This site on a bacterial sensory transduction regulator posed a problem of mixed chemistry. Aromatic and aliphatic side chains lay among acidic residues and amides, across strands and the loops joining them. A binder had to cover the greasy patches without stripping polar groups of water and leaving them unpartnered.

Target sequence: MDKNEVLEKLEVLGFDIEEVPDFGYIFKFEGLTLLYMPDDDEDFLRFAAPNVFDVTDENRAFVLEVVNETNLTIKYSKVCAYGEQVWVFYEYRMFGGELEDIIEHSLYLLRATVALFHRKVEGSDIEVNENYDEKGEES

The starting design, a 73-residue minibinder: GNVKVIYYGKKEKMPEEAKKVVEKAKNDPNVKQIEVFRLLLPQKNPSEYLTLWYVKIYYKDGTTESYYFYEKQ

Backbone model:
Amino acid sequence: MDKNEVLEKLEVLGFDIEEVPDFGYIFKFEGLTLLYMPDDDEDFLRFAAPNVFDVTDENRAFVLEVVNETNLTIKYSKVCAYGEQVWVFYEYRMFGGELEDIIEHSLYLLRATVALFHRKVEGSDIEVNENYDEKGEES
Amino acid sequence: GNVKVIYYGKKEKMPEEAKKVVEKAKNDPNVKQIEVFRLLLPQKNPSEYLTLWYVKIYYKDGTTESYYFYEKQ
Repeated sequence: MDKNEVLEKLEVLGFDIEEVPDFGYIFKFEGLTLLYMPDDDEDFLRFAAPNVFDVTDENRAFVLEVVNETNLTIKYSKVCAYGEQVWVFYEYRMFGGELEDIIEHSLYLLRATVALFHRKVEGSDIEVNENYDEKGEES
Repeated sequence: GNVKVIYYGKKEKMPEEAKKVVEKAKNDPNVKQIEVFRLLLPQKNPSEYLTLWYVKIYYKDGTTESYYFYEKQ
């Protein structure tokens, strides 16, 4: 998949795309900050929701359990904990079909996966840091 | 007056250059919101990452401004 085609479709869909130097592209979708990360393999379309939760030494075991439970529940996207952060990736091998439809599918699934992960974390009685992505309480 | 500042990541680790941008923006009467992300950008080797601080400033007129600060490994 040519990255310029992906960028054009994102702009047609109404997104403001910013280039992150030497890495990829960042944009907003329904309150989420998302990344488009062009893959060296042009057959793959790759998006992410970065840093949706902070991982600490204290919460790491619990976070990994929620990551596993979320991945058991979802299709297409994957939730990963690495370093001190949780990310959600959507990676899709293009076999045909309409790029715009696949992009919209990927963004919907990323948002749904982030929401599901947050719901599972909140339902556990583990204190969820309000600074993580509940979007925007005034401070 | 009230600027909404949202941190995604460990704000205590924010580098001085990013802190200066955030503080300047907090004192700018045209700013309504600031988002600050600490991002562990994946690299080719999946056990490696490059830390990026991404500061996005939202102005009351609907325009935005972005700053990128890469951390030294």

All structures and outcomes here were computed, and none of the estimated effects on binding was tested by experiment. Each round made two swaps in the binder and compared the result with the template, the best design up to that point.

## Round 1: Glu35Arg and Phe37Met

With Glu35Arg and Phe37Met, predicted affinity decreased. Glu35, on the binder's second strand, had formed a salt bridge with target Lys28, and arginine put a like charge there instead. Met37 kept the phenylalanine's contact with target Thr33, so repulsion seemed the likelier cause. Neither swap was kept.

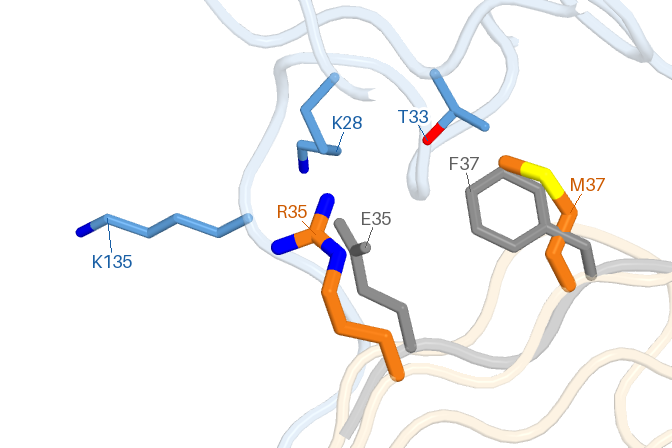
Glu35Arg and Phe37Met near target Lys28 and Thr33, with old side chains gray, new ones orange and target residues blue. Only one of the repeated predictions is pictured each time, with dashes for its possible hydrogen bonds; the text goes by what most predictions agree on, which may be fewer bonds.

## Round 2: Tyr7Arg and Leu41Phe

Tyr7Arg with Leu41Phe gave a poorer predicted binder, which was dropped. Tyr7, on the first strand, had only grazed target Asn131, while Leu41, on the second, had rested against target Phe23. The variant could not be placed reliably, so no new contacts could explain the loss.

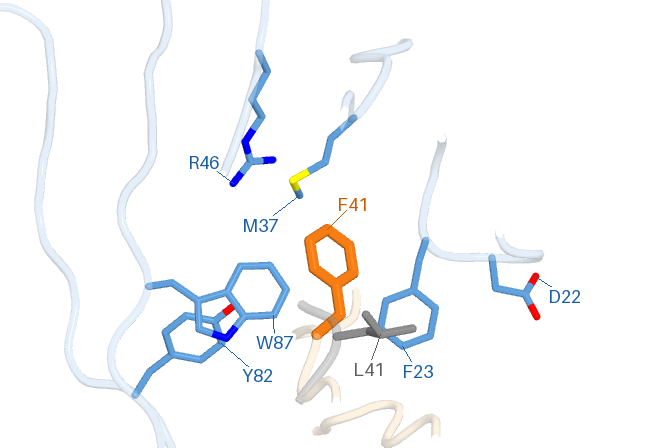
Leu41Phe near target Asp22, Phe23 and Tyr82.

## Round 3: Lys11Glu and Leu40Tyr

Lys11Glu and Leu40Tyr left predicted affinity about level, and the template stayed. Loop position 11 had no lasting target contact with either charge. Leu40, on the second strand, had lain along target residues Tyr82 to Gln85, with a backbone hydrogen bond to Gln85. Tyrosine bonded to the backbone of target Glu84 instead and reached Trp87. The pose shifted, however, and binder Pro42 left target Tyr82 and Trp87, perhaps cancelling the gains.

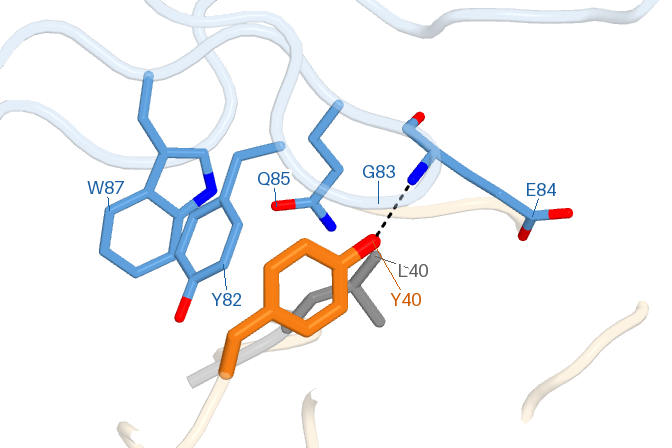
Leu40Tyr near target Tyr82, Glu84, Gln85 and Trp87.

## Round 4: Leu39Ile and Tyr70Ile

The design carrying Leu39Ile and Tyr70Ile ranked worse and was set aside. On the second strand, Ile39 added target Phe23 and Trp87 to the leucine's contact with Pro50. On the fourth, Ile70 touched target Phe23 but could not replace the tyrosine's hydrogen bond to the backbone of Pro21. The binder also moved, drawing its Leu40 off target Tyr82 and Gly83. The new nonpolar contacts apparently did not repay these losses.

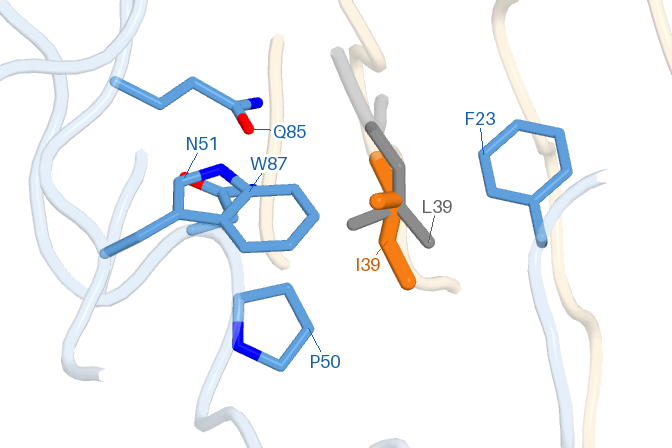
Leu39Ile near target Phe23, Pro50 and Trp87.

## Round 5: Lys13Met and Pro42Glu

Together, Lys13Met and Pro42Glu were expected to reduce affinity, and both were discarded. Loop residue Lys13 had paired with target Glu84, and Pro42, on the second strand, had nestled among target Phe23, Tyr82, Trp87 and Phe89. No dependable pose emerged. Losing a salt bridge or bringing a carboxylate into an aromatic cluster could each have been costly.

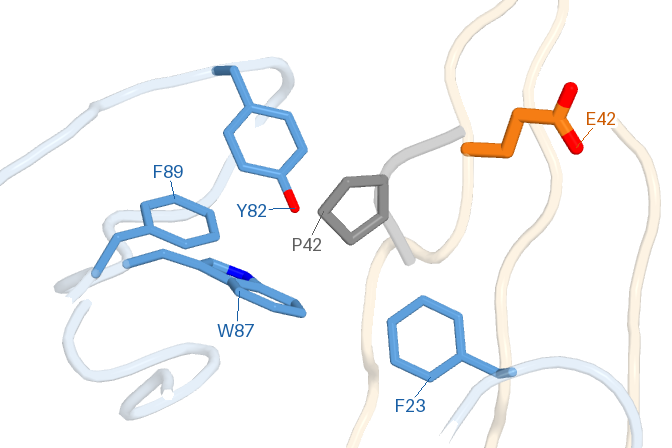
Pro42Glu laid onto the earlier design's pose, near target Phe23, Tyr82, Trp87 and Phe89.

## Round 6: Pro42Ala and Tyr70Leu

Pro42Ala plus Tyr70Leu also ranked below the template, and the binding geometry was uncertain. Alanine offered the target's aromatic cluster less surface than proline and held the backbone less rigidly, while leucine lacked a hydroxyl for the backbone of target Pro21. Either change might have mattered, and neither was retained.

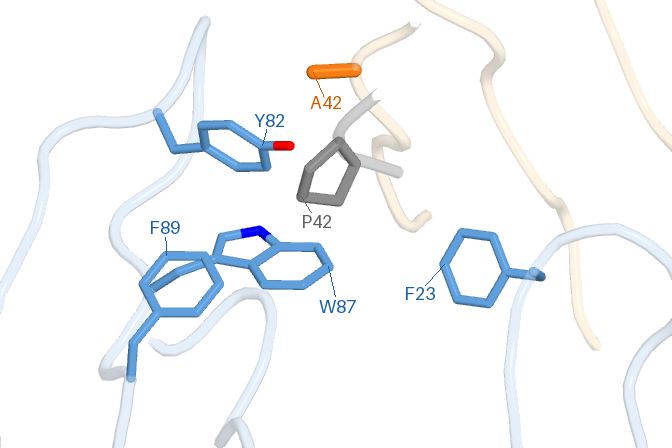
Pro42Ala near target Phe23, Tyr82, Trp87 and Phe89.

## Round 7: Leu41Tyr and Lys56Arg

Predicted affinity fell sharply with Leu41Tyr and Lys56Arg, so the template stood. Lys56, on the third strand, had formed a salt bridge with target Glu18, and arginine preserved that charge. Suspicion therefore fell on the second aromatic ring tried at binder position 41, beside target Phe23, although there was no trustworthy pose to confirm it.

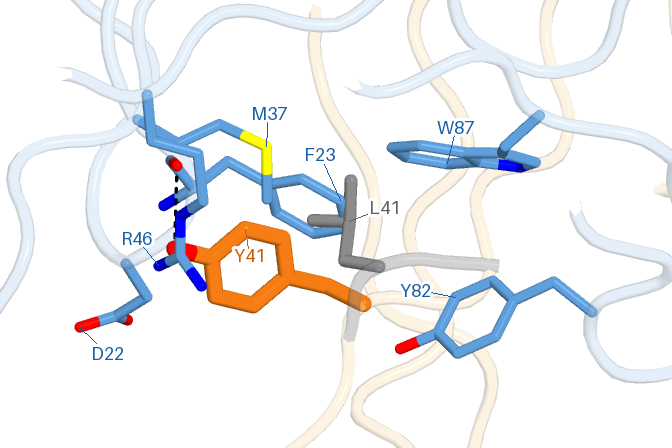
Leu41Tyr near target Asp22, Phe23 and Tyr82.

## Round 8: Tyr8Ile and Glu48Lys

With Tyr8Ile and Glu48Lys, predicted affinity increased. On the first strand, Ile8 traded a backbone hydrogen bond to target Asn51 for side-chain packing against Asn51 and Asn131. Loop residue Glu48 had made no stable contact, whereas Lys48 formed a backbone hydrogen bond with target Tyr82. The charge reversal may also have suited this acidic target. The credit could not be divided, and both swaps entered the template.

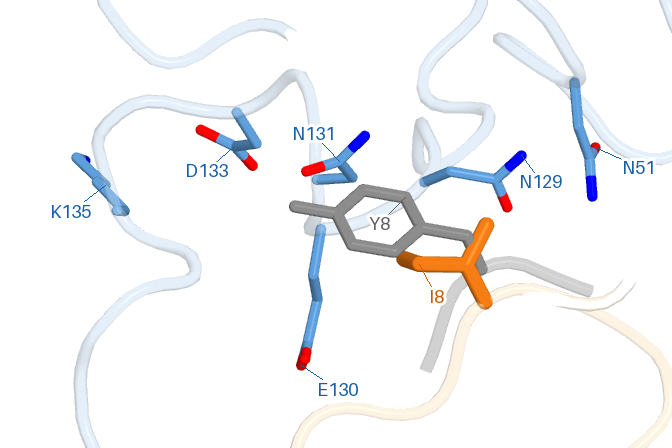
Tyr8Ile near target Asn51 and Asn131.

## Round 9: Leu40Val and Tyr58Asn

Leu40Val and Tyr58Asn were expected to make a weaker binder and were not adopted. Val40 still held target Gln85 but no longer reached Tyr82 or Gly83, and binder Lys48 lost its bond to Tyr82. On the third strand, Asn58 gave up only a faint touch on target Lys28. Valine was plausibly too short for this stretch of the target.

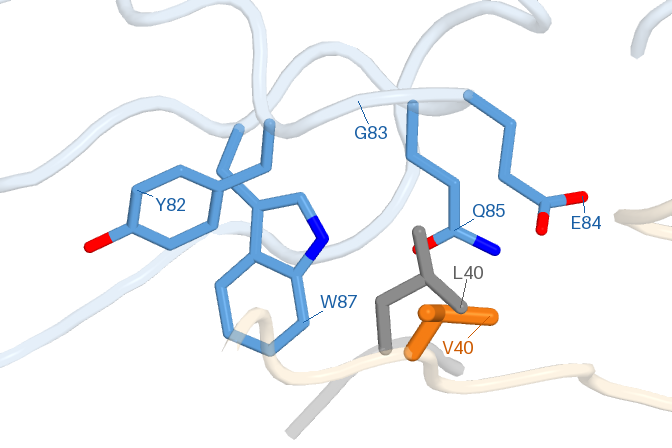
Leu40Val near target Tyr82, Gly83 and Gln85.

## Round 10: Lys10Arg and Leu41Lys

The pair Lys10Arg and Leu41Lys produced a better predicted binder, which became the template. Loop residue 10 left its salt bridge with target Glu84 to lie against Asp54. Lys41 kept the leucine's contact with target Phe23, added Tyr82 and hydrogen-bonded to the backbone of Asp22. Lysine's hydrocarbon stem and polar tip seemed suited to aromatic rings bordering an acidic loop, though binder Leu40 lost its backbone bond to target Gln85.

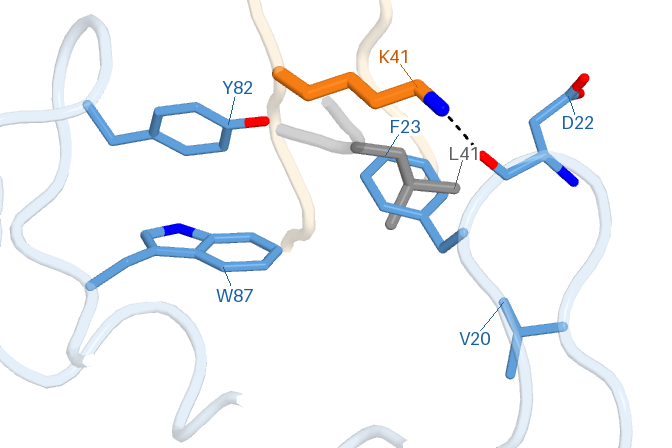
Leu41Lys near target Asp22, Phe23 and Tyr82.

## Round 11: Asn2Lys and Lys41Leu

When Asn2Lys was combined with Lys41Leu, the design ranked worse. Loop position 2 had no settled contact before or after. Leu41 retained target Phe23 but lost Tyr82 and the hydrogen bond to Asp22. Binder Leu40 recovered its bond to target Gln85, evidently without making up the difference. The template kept its lysine at 41.

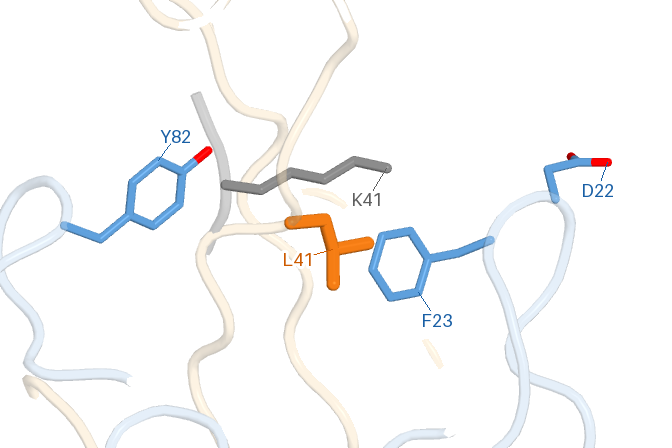
Lys41Leu near target Asp22, Phe23 and Tyr82.

## Round 12: Phe37His and Lys41Leu

Phe37His with Lys41Leu ranked about the same as the template and did not replace it. His37 stayed against target Thr33 but let go of Pro50, and Leu41 again touched only target Phe23. The pose shifted, and binder Pro42 regained target Phe23 and Trp87. Similar gains had appeared in the previous round, so the contacts did not explain the different result, and any advantage of Lys41 appeared to depend on context.

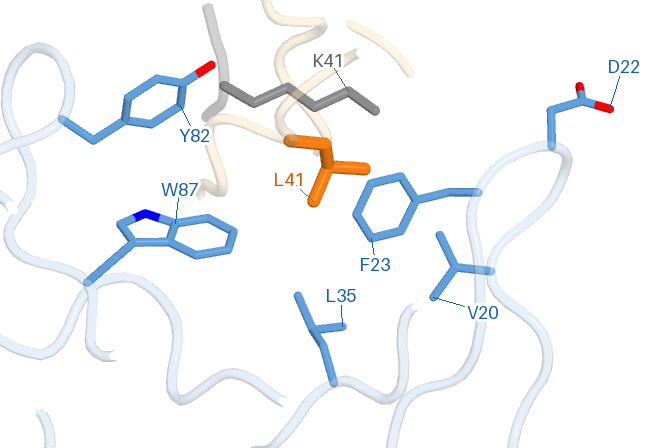
Lys41Leu near target Asp22, Phe23, Tyr82 and Trp87.

## Round 13: Phe37Met and Tyr70Val

Phe37Met and Tyr70Val lowered predicted affinity and were rejected. Met37 preserved the contacts with target Thr33 and Pro50. Tyr70, by now hydrogen-bonded to target Asp22, gave way to a valine with no regular partner, and binder Lys41 slipped off target Tyr82. The missing hydroxyl was a plausible cause, consistent with the other aliphatic swaps at 70, but methionine could not be cleared.

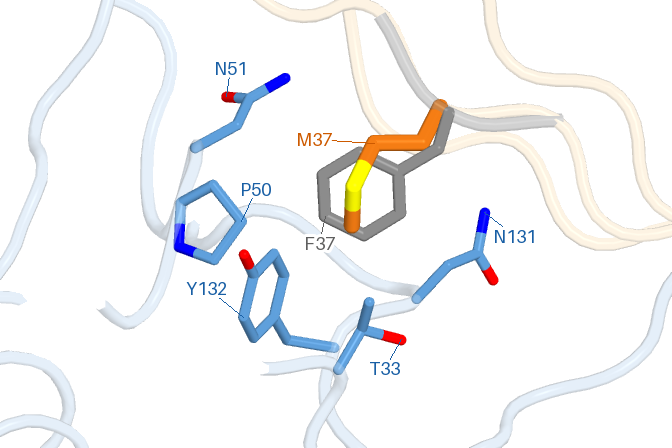
Phe37Met near target Thr33 and Pro50.

## Round 14: Val5Arg and Lys41Trp

Val5Arg with Lys41Trp was expected to be a much weaker binder, and the template was unchanged. Position 5, on the first strand, only brushed the target's tail with either side chain. Trp41 bonded to the backbone of target Phe23 and spread over Phe23, Gly24, Leu35 and Met37, abandoning Asp22 and Tyr82. Binder Arg38 also lost its backbone bond to target Asn51. The bulky ring may have gained its contacts by unsettling the rest of the strand.

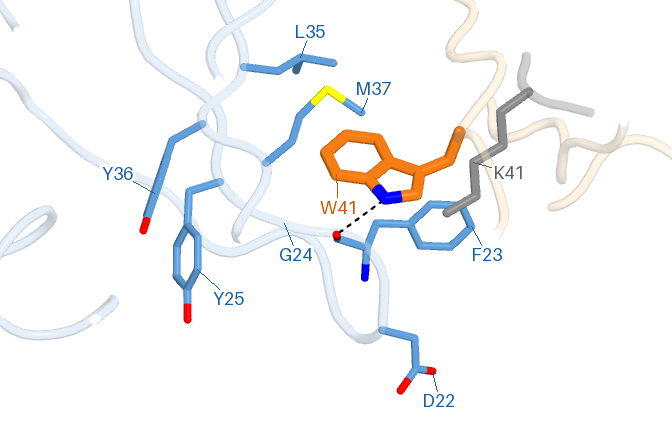
Lys41Trp near target Phe23, Gly24, Leu35 and Met37.

## Round 15: Leu40Gln and Tyr68Phe

Leu40Gln and Tyr68Phe were expected to enhance affinity, and both were carried forward. Gln40 gave up the leucine's contact with target Gly83, but hydrogen-bonded to both the backbone and side chain of Glu84 and restored the backbone bond to Gln85. On the fourth strand, Phe68 remained against target Val20 and Pro21 while losing the tyrosine's bonds to Glu18 and the Glu19 backbone. An amide matched to a polar turn looked the likelier source of the gain, though it was never tried alone.

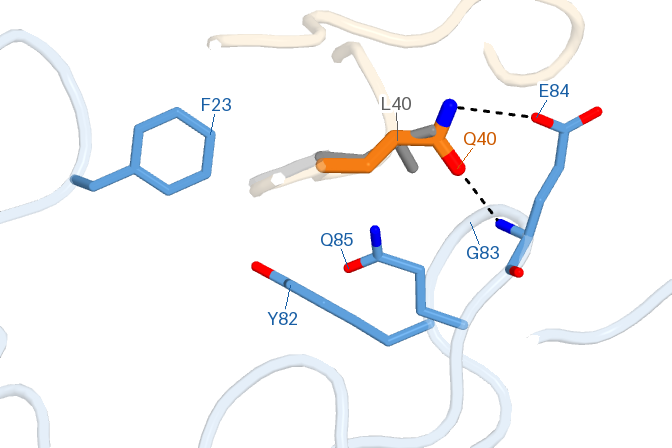
Leu40Gln near target Gly83, Glu84 and Gln85.

## Round 16: Leu39Val and Leu52Met

The variant with Leu39Val and Leu52Met was a poorer predicted binder and went no further. Val39 added target Trp87 to Phe23 and Pro50, while Met52, on the third strand, added target Val20 to Phe23. Elsewhere, binder Ile8 parted from target Asn51, and binder Tyr49 from target Glu84. The local gains may have come at the expense of the wider fit.

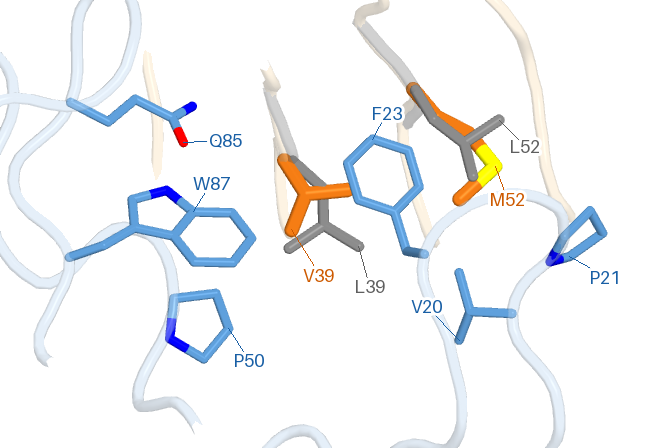
Leu39Val and Leu52Met near target Val20, Phe23, Pro50 and Trp87.

## Round 17: Gly9Ser and Leu39Val

Predicted affinity decreased with Gly9Ser and Leu39Val, and neither was kept. Loop residue Gly9 had skimmed target Asn51 and Asp54, and serine hydrogen-bonded to both. Val39 again reached target Trp87, and binder Ile8 and Tyr49 lost the same contacts as before. That repetition, along with the earlier isoleucine result, suggested that branching next to the backbone suited position 39 poorly.

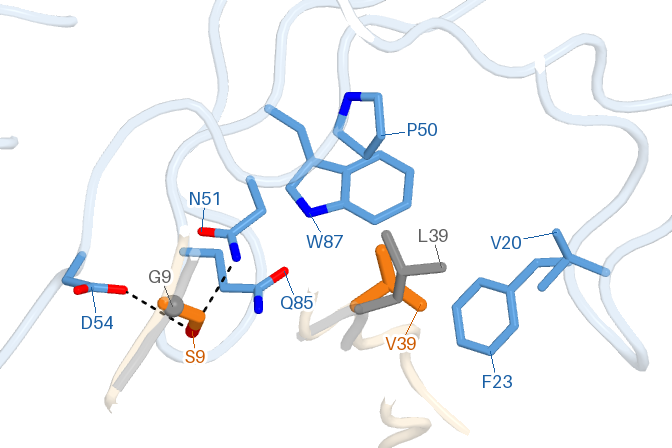
Gly9Ser and Leu39Val near target Asn51, Asp54, Pro50 and Trp87.

## Round 18: Phe37Thr and Lys41Leu

Phe37Thr paired with Lys41Leu ranked worse, leaving the template in place. The small threonine lost target Thr33 and Pro50, and Leu41 lost target Asp22 and Tyr82. In the shifted pose, binder Arg10 and Lys13 formed salt bridges with target Glu84, while binder Gln40 lost its bond to that side chain. The new charge pairs seemed a poor substitute for the contacts along the strand.

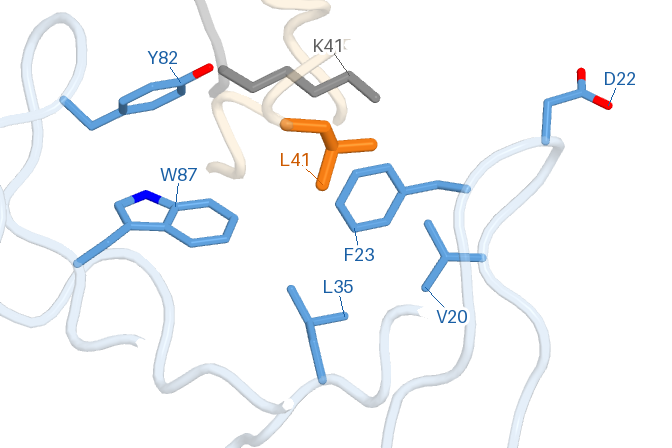
Lys41Leu near target Asp22, Phe23 and Tyr82.

## Round 19: Arg10Leu and Tyr49Phe

Arg10Leu and Tyr49Phe made little difference to predicted affinity and were not taken up. Leu10 lay against target Asp54 as arginine had, suggesting that this contact needed no charge. On the third strand, Phe49 kept target Gly83 but lost Glu84, which gained a salt bridge from binder Lys13, possibly in compensation.

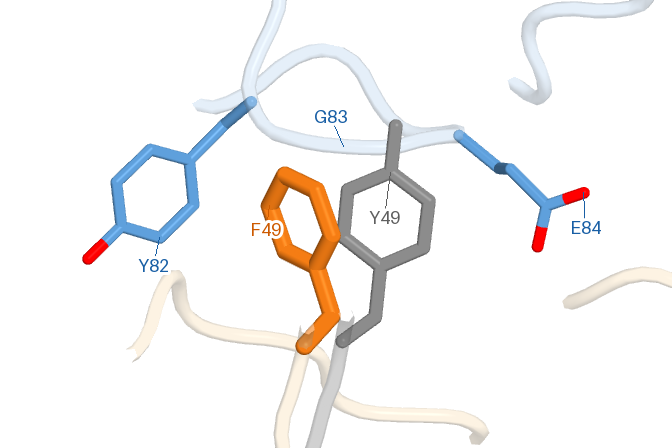
Tyr49Phe near target Tyr82, Gly83 and Glu84.

## The best design

The template from round 15 was the best overall. It carried Tyr8Ile, Lys10Arg, Leu40Gln, Leu41Lys, Glu48Lys and Tyr68Phe, and it ranked far above the start, with a confidently modeled interface.

Final sequence: GNVKVIYIGRKEKMPEEAKKVVEKAKNDPNVKQIEVFRLQKPQKNPSKYLTLWYVKIYYKDGTTESYFFYEKQ

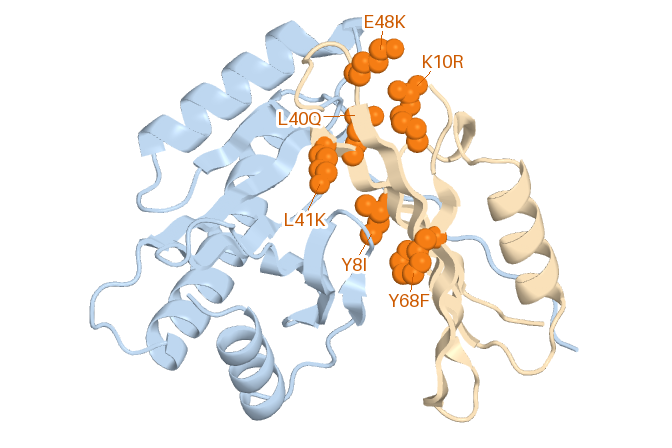
The whole final complex, with the target pale blue, the binder pale orange and side chains that differ from the start as orange spheres.

## What the predictions favored

The binder's second strand carried the core of the modeled interface. The predictions favored an acid at 35 facing target Lys28, phenylalanine at 37 over target Thr33 and Pro50 (histidine was tolerated in one pairing), and leucine at 39 against target Phe23 and Pro50. Binder Arg38, never varied, held target Asn51, Glu84 and Gln85. Position 40 did best with a long amide for target Glu84 and Gln85, position 41 with a flexible lysine spanning target Asp22, Phe23 and Tyr82, and position 42 with proline beside that tyrosine.

Around this core, the best design placed Ile8 against target Asn51, Phe68 over target Val20 and Pro21, and the Tyr70 hydroxyl at target Asp22. Binder Tyr54, Lys56 and Ser66 supplied polar partners for target Glu18.

Because swaps came in pairs, each preference remained an inference. The predictions argued against a positive charge facing target Lys28 and, in the binder, against aromatic rings at 41, valine or isoleucine at 39, valine at 40, replacing Pro42, and aliphatic side chains at 70. Extra contacts at one position were generally not favored when they came with losses elsewhere.